# Fitting a Minibinder to Phosphatidylglycerophosphatase A

The surface that this binder covers on bacterial phosphatidylglycerophosphatase A is mostly helical and largely hydrophobic. Leucine, isoleucine, methionine and aromatic side chains make up much of it, with a few polar groups among them. The binder, an 84-residue miniprotein, meets this surface mainly through its first two helices.

Target sequence: MGRSFTLKESIAFYMATVGGLGKSLEGRMPGTAVTLLALLIRWIYEADWYTISILFILGVWSSERLSKFLGERDPSPIVIDEFVGYFVAMWNLDEIMLLPSFFLFRLLDIVKPFPVNLFERLPGGWGIMMDDVAAGFLTNGLILLGLWFWGMVR

Starting binder sequence: MTEMLKAVIIMWIMAIADLLAMFDEARKAGDKKEAHMLKHKLHELAMLAKMAAETYYTFVPEDEEFVEYAKDTGDETLEILHNN

The two are predicted to dock like this:
């Protein structure tokens, strides 16, 4: 039977797939499912900047390793990028915005408009993680802009 | 929050229309790779647009016309993808 799994490969797999959800839900919108999980966690827990940064770095590493192991540039079971991206999208926002941010983040991550699409050019795990982080930043900014306009009109 | 969610759904409808136009152009040009990619994107967009409309309905049940419009956009998109 081909290859033995190393401990490193197993750790990378479970990190990149968020406990295996990315693999078990393959073909049934695993990114959306993991984003919903992140929403539920964000509802009760607001991660600080250091926690998000650590998760981002772990995501870069684990995504890179799983990509190399599977021989694919952006394997479909990788969903840690969506998880981290949603926390970026909700950075410093009130929990009342959980649902608008969820749908806006998913839209931007699926469509990948300019400038999100520029990050697809980055190598390895950086490319996998950065386009979702960019979608998160854009989501956050658009929500803040919407709230600012709402305050002006009201 | 309900106003923001409605604005996001409107952005979804606009994005679907834009990508459907791109999908039609890719098909006419014979660019099978781009058409296939757009078909996958449009499928997920249509499914999520319907979910977003249903979510909005739970908060604003009186805005039935908008909810039906958003759901019809999703259903029409899925039908177009199925037939092409």
């Amino acid at each position: 039977m081909g290859r033995s799994f190393t401990l490193k490969e197993s750790i990378a797999f479970y990190m990149a797939t968020v406990g295996g959800l990315g693999k078990s839900l393959e073909g049934r919108m695993p990114g959306t499912a993991v984003t919903l999980l992140a929403l539920l966690i964000r509802w009760i827990y607001e991660a600080d900047w250091y926690t998000i940064s650590i998760l981002f770095i772990l995501g870069v590493w684990s995504s890179e390793r799983l990509s190399k192991f599977l021989g694919e540039r952006d394997p479909s079971p990788i969903v840690i990028d969506e998880f981290v991206g949603y926390f970026v999208a909700m950075w410093n926002l009130d929990e009342i915005m959980l649902l608008p941010s969820f749908f806006l983040f998913r839209l931007l991550d699926i469509v990948k408009p300019f400038p999100v699409n520029l990050f697809e050019r980055l190598p390895g795990g950086w490319g996998i993680m950065m386009d979702d982080v960019a979608a998160g930043f854009l989501t956050n900014g658009l929500i803040l802009l919407g709230l600012w306009f709402w305050g002006m009109v009201r | 929050m309900t106003e923001m969610l409605k604005a996001v759904i409107i952005m979804w409808i606009m994005a679907i229309a834009d990508l459907l136009a791109m999908f039609d152009e890719a098909r006419k040009a014979g660019d099978k790779k781009e058409a296939h990619m757009l078909k996958h994107k449009l499928h997920e967009l249509a499914m999520l647009a319907k979910m977003a409309a249903e979510t909005y309905y739970t908060f604003v049940p009186e805005d039935e016309e908008f909810v039906e419009y958003a759901k019809d956009t999703g259903d029409e998109t899925l039908e177009i993808l199925h037939n092409n």

All structures and outcomes here are computed, and none has been confirmed by experiment. Each trial modifies the parent sequence, the best design so far, and its substitutions are carried forward only if they improve on it.

## Trial 1: M1Y and W12D

The binder's N-terminal Met1 rests against target Ile96 and Pro100. Its Trp12, in helix 1, touches target Phe103, Arg106 and Leu107 and hydrogen bonds to the Phe103 backbone. The binder is modified through M1Y and W12D, and its predicted affinity falls sharply.

Tyr1 keeps the methionine's partners, but Asp12 retains only Leu107. A carboxylate on this oily patch is probably costly, although the two substitutions are not tested separately.

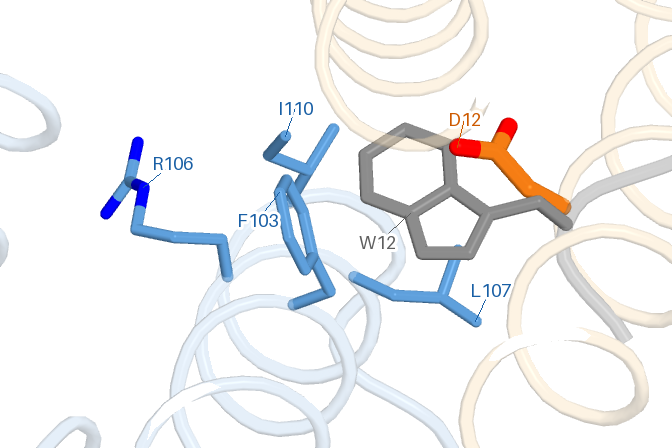
W12D beside target Phe103, Arg106 and Leu107, with the old side chain gray, the new one orange and target residues blue. Here and below, any dashes link polar atoms that lie close in one sampled model; only those that persist from model to model count as bonds in the text.

## Trial 2: L5Q and L45F

Binder Leu5, in helix 1, contacts target Pro100 and Phe103, while Leu45, in helix 2, contacts target Ile110 and Val111. Set against the parent sequence, the L5Q/L45F variant shows far inferior predicted binding.

The binder can no longer be placed reliably on the target, so contacts cannot explain the result.

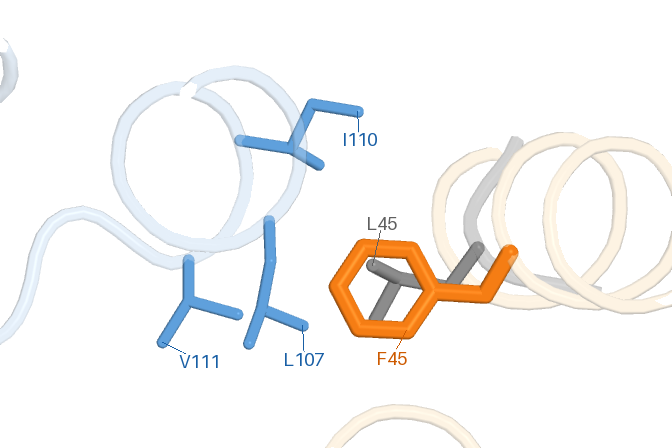
L45F with target Leu107, Ile110 and Val111.

## Trial 3: A52I

Ala52, in binder helix 2, leans on target Phe103. The A52I variant's modelled grip is about as tight as before.

Isoleucine touches the same ring. Elsewhere, binder Trp12 loses its hydrogen bond while Lys41 gains one to the backbone of target Val111, so gains and losses may cancel.

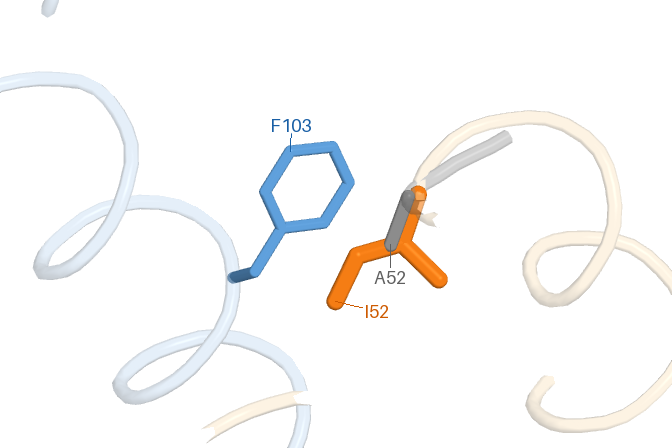
A52I next to target Phe103.

## Trial 4: M4E and K41Y

Met4, in binder helix 1, lies among target Pro100, Ile143, Gly146 and Leu147, and Lys41, in helix 2, touches target Ile110. With M4E and K41Y, the predicted interaction is undermined.

Tyr41 still meets Ile110, but Glu4 reaches only target Met97 and Pro100. A charged side chain plausibly suits the methionine's nonpolar surroundings poorly, though K41Y may share the blame.

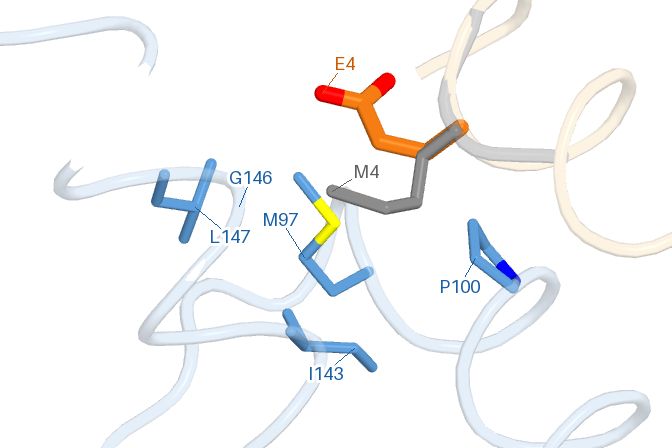
M4E among target Met97, Pro100, Ile143, Gly146 and Leu147.

## Trial 5: L5Y

Binder Leu5 sits against target Pro100 and Phe103. The L5Y substitution is essentially neutral for predicted affinity.

Tyrosine keeps both partners and adds target Leu99, while binder Met4 loses Pro100 and Thr55 loses Phe103. The ring appears to fit, redistributing the packing without a net benefit.

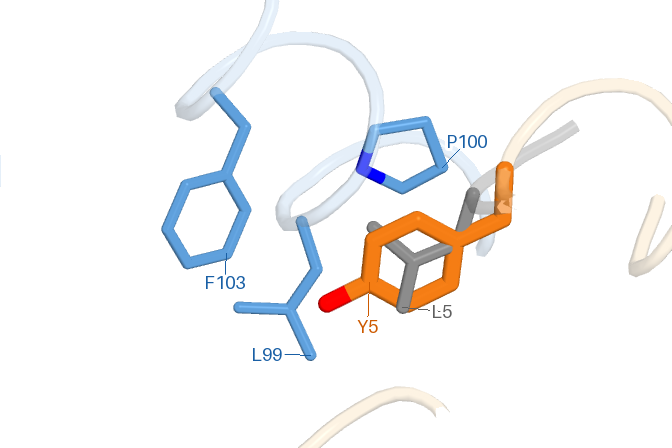
L5Y beside target Leu99, Pro100 and Phe103.

## Trial 6: L45V and L48A

In binder helix 2, Leu45 contacts target Ile110 and Val111, whereas Leu48 only grazes target Thr32, Phe103, Arg106 and Ile110. When L45V and L48A shorten both side chains, computed affinity falls.

Val45 loses Val111, and Ala48 just brushes Phe103. Binder Glu44 also loses its hydrogen bond to Thr32 and its salt bridge to Arg106, suggesting that one or both leucines support these polar contacts.

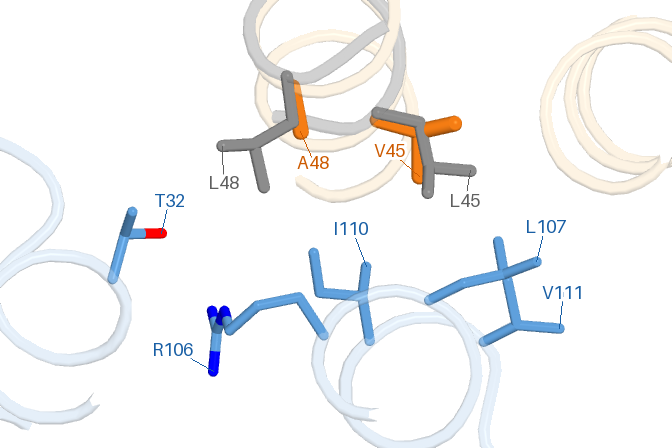
L45V and L48A with target Thr32, Arg106, Ile110 and Val111.

## Trial 7: V8I and A52I

Val8, in binder helix 1, touches target Phe103 and Leu104, and Ala52 meets Phe103 from helix 2. Compared with the parent sequence, the V8I/A52I variant has superior predicted binding, and both substitutions are carried forward.

Ile8 extends to target Pro100, while Ile52 stays on Phe103. Because A52I alone is neutral, the extra carbon at position 8 probably supplies the gain, by itself or together with Ile52. Binder Trp12 again loses its backbone hydrogen bond, which therefore seems dispensable.

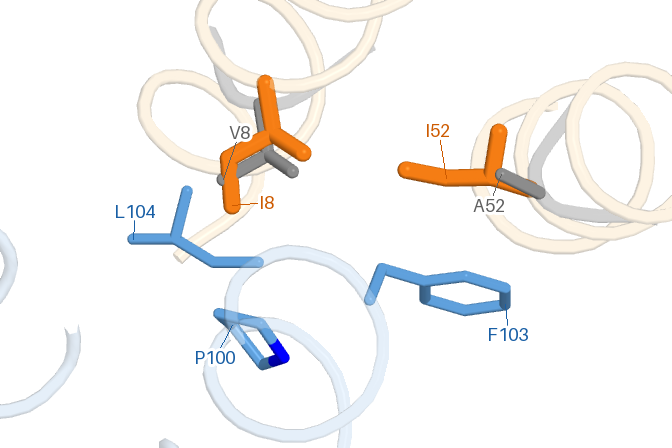
V8I and A52I around target Pro100, Phe103 and Leu104.

## Trial 8: E3D and L48M

Glu3, in binder helix 1, rests on target Trp150, and Leu48 now touches target Thr32. Under E3D and L48M, the predicted interaction is largely undisturbed.

Asp3 stays on Trp150, and the flexible Met48 adds target Phe102, Phe103 and Arg106. Its wider reach brings no evident advantage.

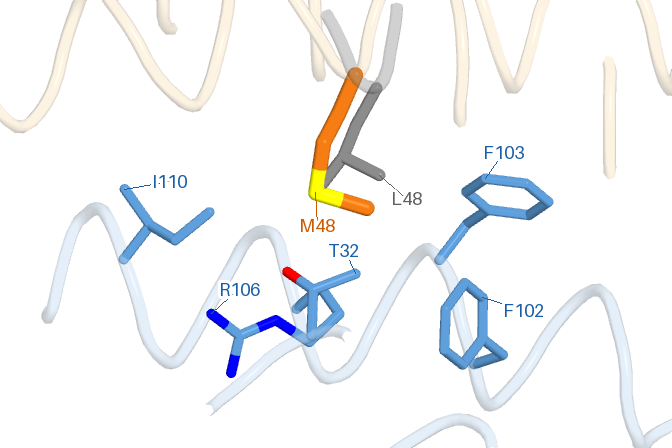
L48M near target Thr32, Phe102, Phe103 and Arg106.

## Trial 9: L5Y and T55V

In the parent sequence, Leu5 contacts target Pro100, and Thr55, in helix 2, contacts target Phe103. Together, L5Y and T55V enhance predicted affinity, and both are retained.

Tyr5 adds target Leu99. Val55 stays on Phe103 with a methyl group in place of a hydroxyl, probably a better match for the nonpolar ring. L5Y is neutral in trial 5, but the parent sequence has since changed, so neither substitution can take sole credit.

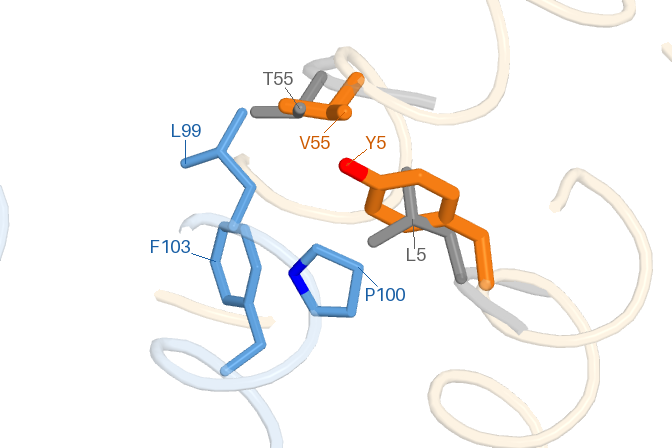
L5Y and T55V with target Leu99, Pro100 and Phe103.

## Trial 10: Y5L and W12N

Binder Tyr5 covers target Leu99 and Pro100, and Trp12 spans target Phe103, Arg106 and Leu107. Once the binder is altered through Y5L and W12N, its expected affinity drops.

Leu5 trades Leu99 for Phe103, and Asn12 keeps only Leu107. The resemblance to Asp12 suggests that a small polar residue covers this patch poorly, though removing the tyrosine may also matter.

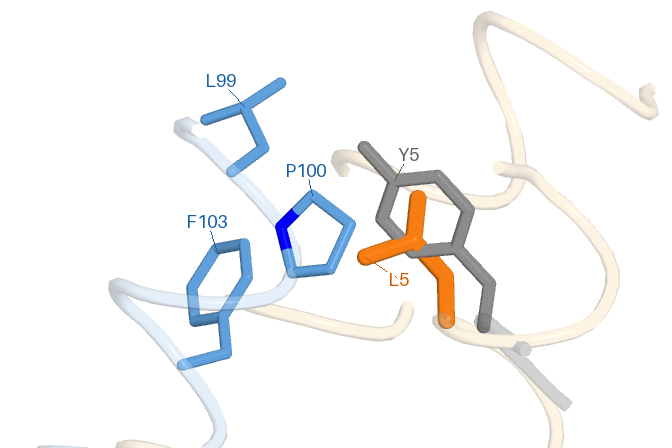
Y5L against target Leu99, Pro100 and Phe103.

## Trial 11: E3N

Binder Glu3 has target Trp150 as its partner. The E3N variant is set against the parent sequence, and its computed binding is practically indistinguishable.

Asparagine keeps the contact, so a negative charge seems unnecessary here.

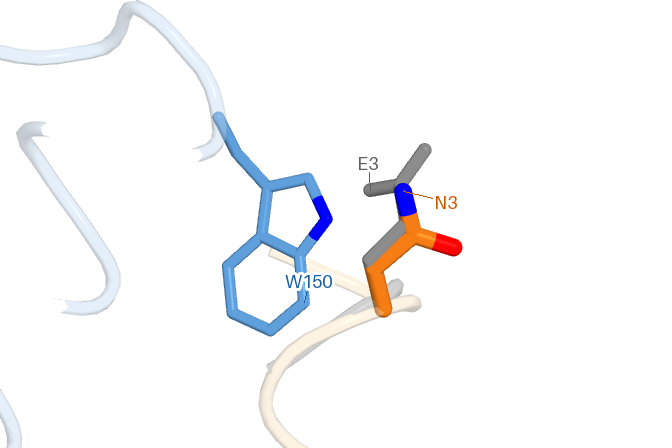
E3N beside target Trp150.

## Trial 12: L48Y

Binder Leu48 now lies against target Thr32 and Arg106. The L48Y variant's predicted grip is much looser than before.

Tyrosine hydrogen bonds to both residues and also reaches target Met29, Phe102, Phe103 and Ile110. However, binder Glu44 loses its hydrogen bond to Thr32, and Met4 leaves target Ile143 and Gly146. The bulky ring may win its contacts by displacing more valuable ones.

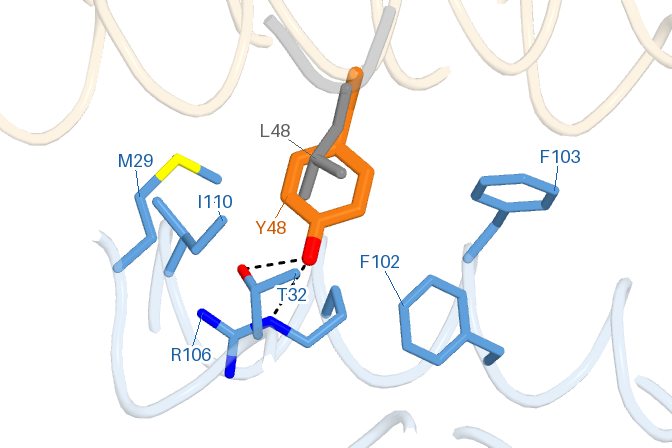
L48Y among target Met29, Thr32, Phe102, Phe103, Arg106 and Ile110.

## Trial 13: W12H

Binder Trp12 contacts target Phe103, Arg106 and Leu107. The W12H substitution enhances modelled affinity and joins the parent sequence.

Histidine gives up Arg106 but keeps Phe103 and Leu107. Binder Ile8 gains target Phe103 and Leu104, and Leu48 exchanges target Thr32 for Phe103. The smaller ring may let its neighbours settle closer while still covering its own patch.

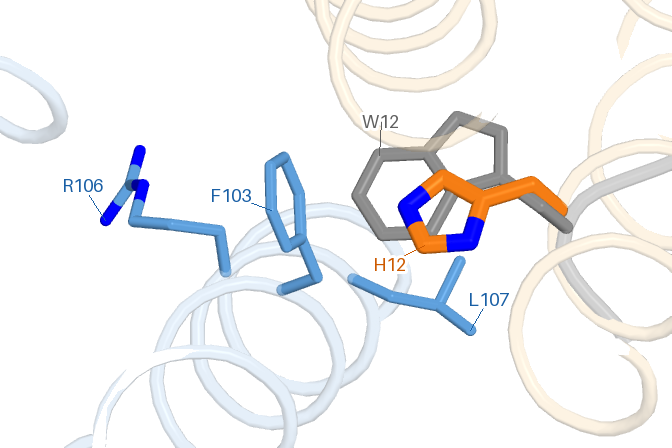
W12H with target Phe103, Arg106 and Leu107.

## Trial 14: M1R and L45Y

Binder Met1 touches target Ile96, Met97 and Pro100, while Leu45 touches target Leu107 and Ile110. Owing to M1R and L45Y, the predicted interaction is severely undermined.

No dependable arrangement of the complex emerges, leaving the cause uncertain. Trial 2 also puts a ring at position 45, which hints at crowding, but both trials include a second substitution.

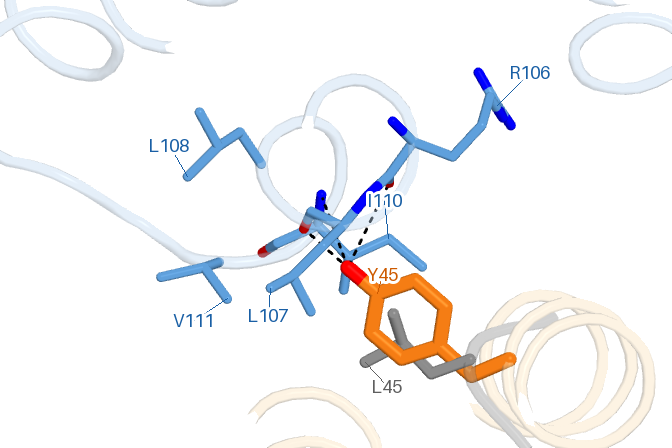
L45Y near target Leu107, Ile110 and Val111.

## Trial 15: Y5R

Binder Tyr5 lies over target Leu99 and Pro100. The binder is changed through Y5R alone, and its predicted affinity falls steeply.

Arginine finds no lasting contact with the target. Since leucine and tyrosine both pack here, the site probably needs a hydrophobic face that a charged, flexible side chain fails to provide.

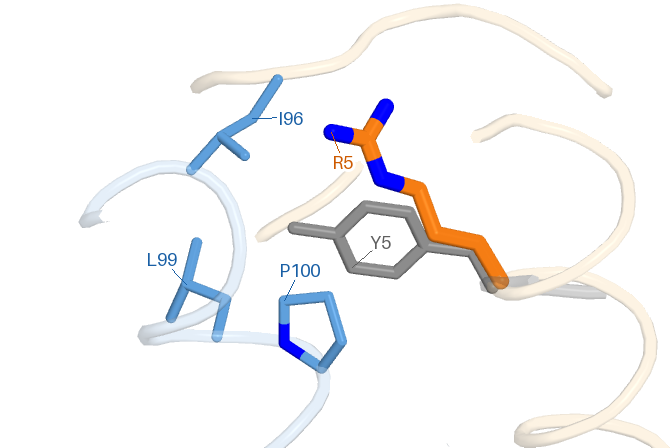
Y5R beside target Ile96, Leu99 and Pro100.

## Trial 16: H12L and K41Y

Binder His12 contacts target Phe103 and Leu107, and Lys41 both touches target Ile110 and hydrogen bonds to its backbone. Next to the parent sequence, the H12L/K41Y variant is far inferior in computed binding.

Leu12 loses Phe103, and Tyr41 keeps Ile110 without the hydrogen bond. Either loss could matter. Leucine misses Phe103 just as aspartate and asparagine do, suggesting that shape counts at position 12 as well as polarity.

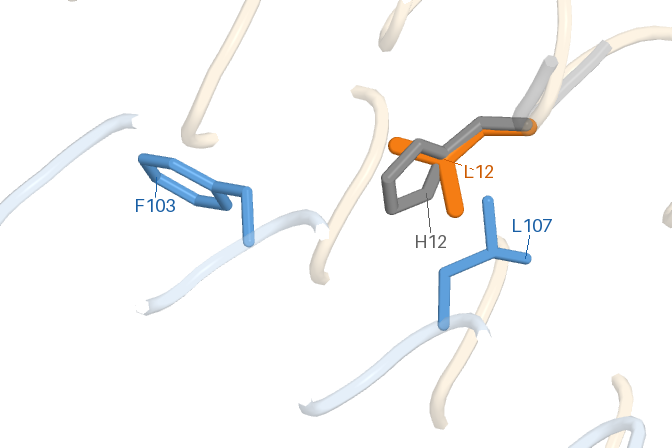
H12L with target Phe103 and Leu107.

## Trial 17: E3K and L48I

Binder Glu3 touches target Trp150, and Leu48 touches target Phe103 and Arg106. The E3K/L48I variant's grip is predicted to be looser than before.

Both new residues keep these partners, so their own contacts do not explain the decline. Binder Ile8 loses target Leu104 and Met51 loses Phe103, which may reflect an indirect shift in packing.

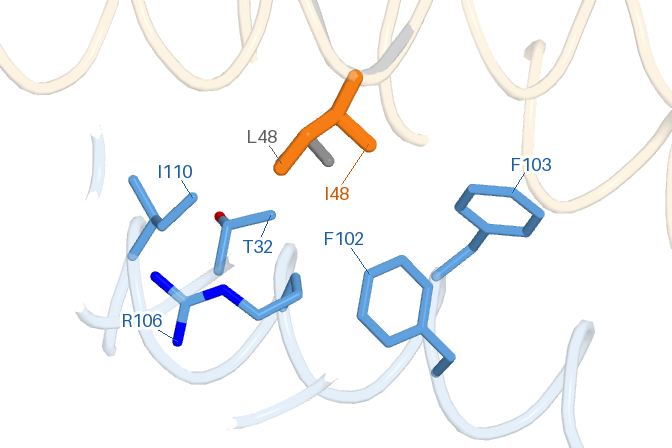
L48I near target Thr32, Phe103 and Arg106.

## The final design

The best design overall comes from trial 13 and carries L5Y, V8I, W12H, A52I and T55V. Its interface is modelled with confidence, and its predicted binding is far better than that of the starting design.

Final binder sequence: MTEMYKAIIIMHIMAIADLLAMFDEARKAGDKKEAHMLKHKLHELAMLAKMIAEVYYTFVPEDEEFVEYAKDTGDETLEILHNN

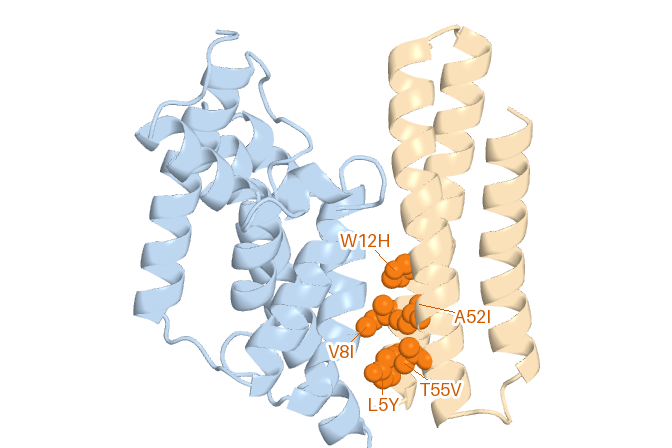
The final complex, with the target pale blue, the binder pale orange and the side chains that differ from the start as orange spheres.

## What this target wants from a binder

The predictions favor close, mostly nonpolar packing around target Phe103, supplied by binder Ile8, His12, Leu48, Met51, Ile52 and Val55. Position 12 does best with a compact ring, and position 48 with leucine or methionine. Nearby, position 5 calls for a hydrophobic face, such as tyrosine's, against target Leu99 and Pro100. Binder Met1, Met4 and Leu45 extend the nonpolar surface, and every variant replacing one of them fares worse, though always alongside another substitution.

The favored design also keeps the polar links from binder Glu44 to target Thr32 and Arg106, and from binder Lys41 to the backbone of target Ile110. Position 3, against target Trp150, accepts glutamate, aspartate or asparagine.

The clearest things to avoid in the binder are arginine at position 5 and tyrosine at 48. Paired substitutions also caution against charge at positions 1, 4 and 12 and rings at 41 and 45. Throughout, the predictions favor side chains that fit with their neighbours over those that simply touch more of the target.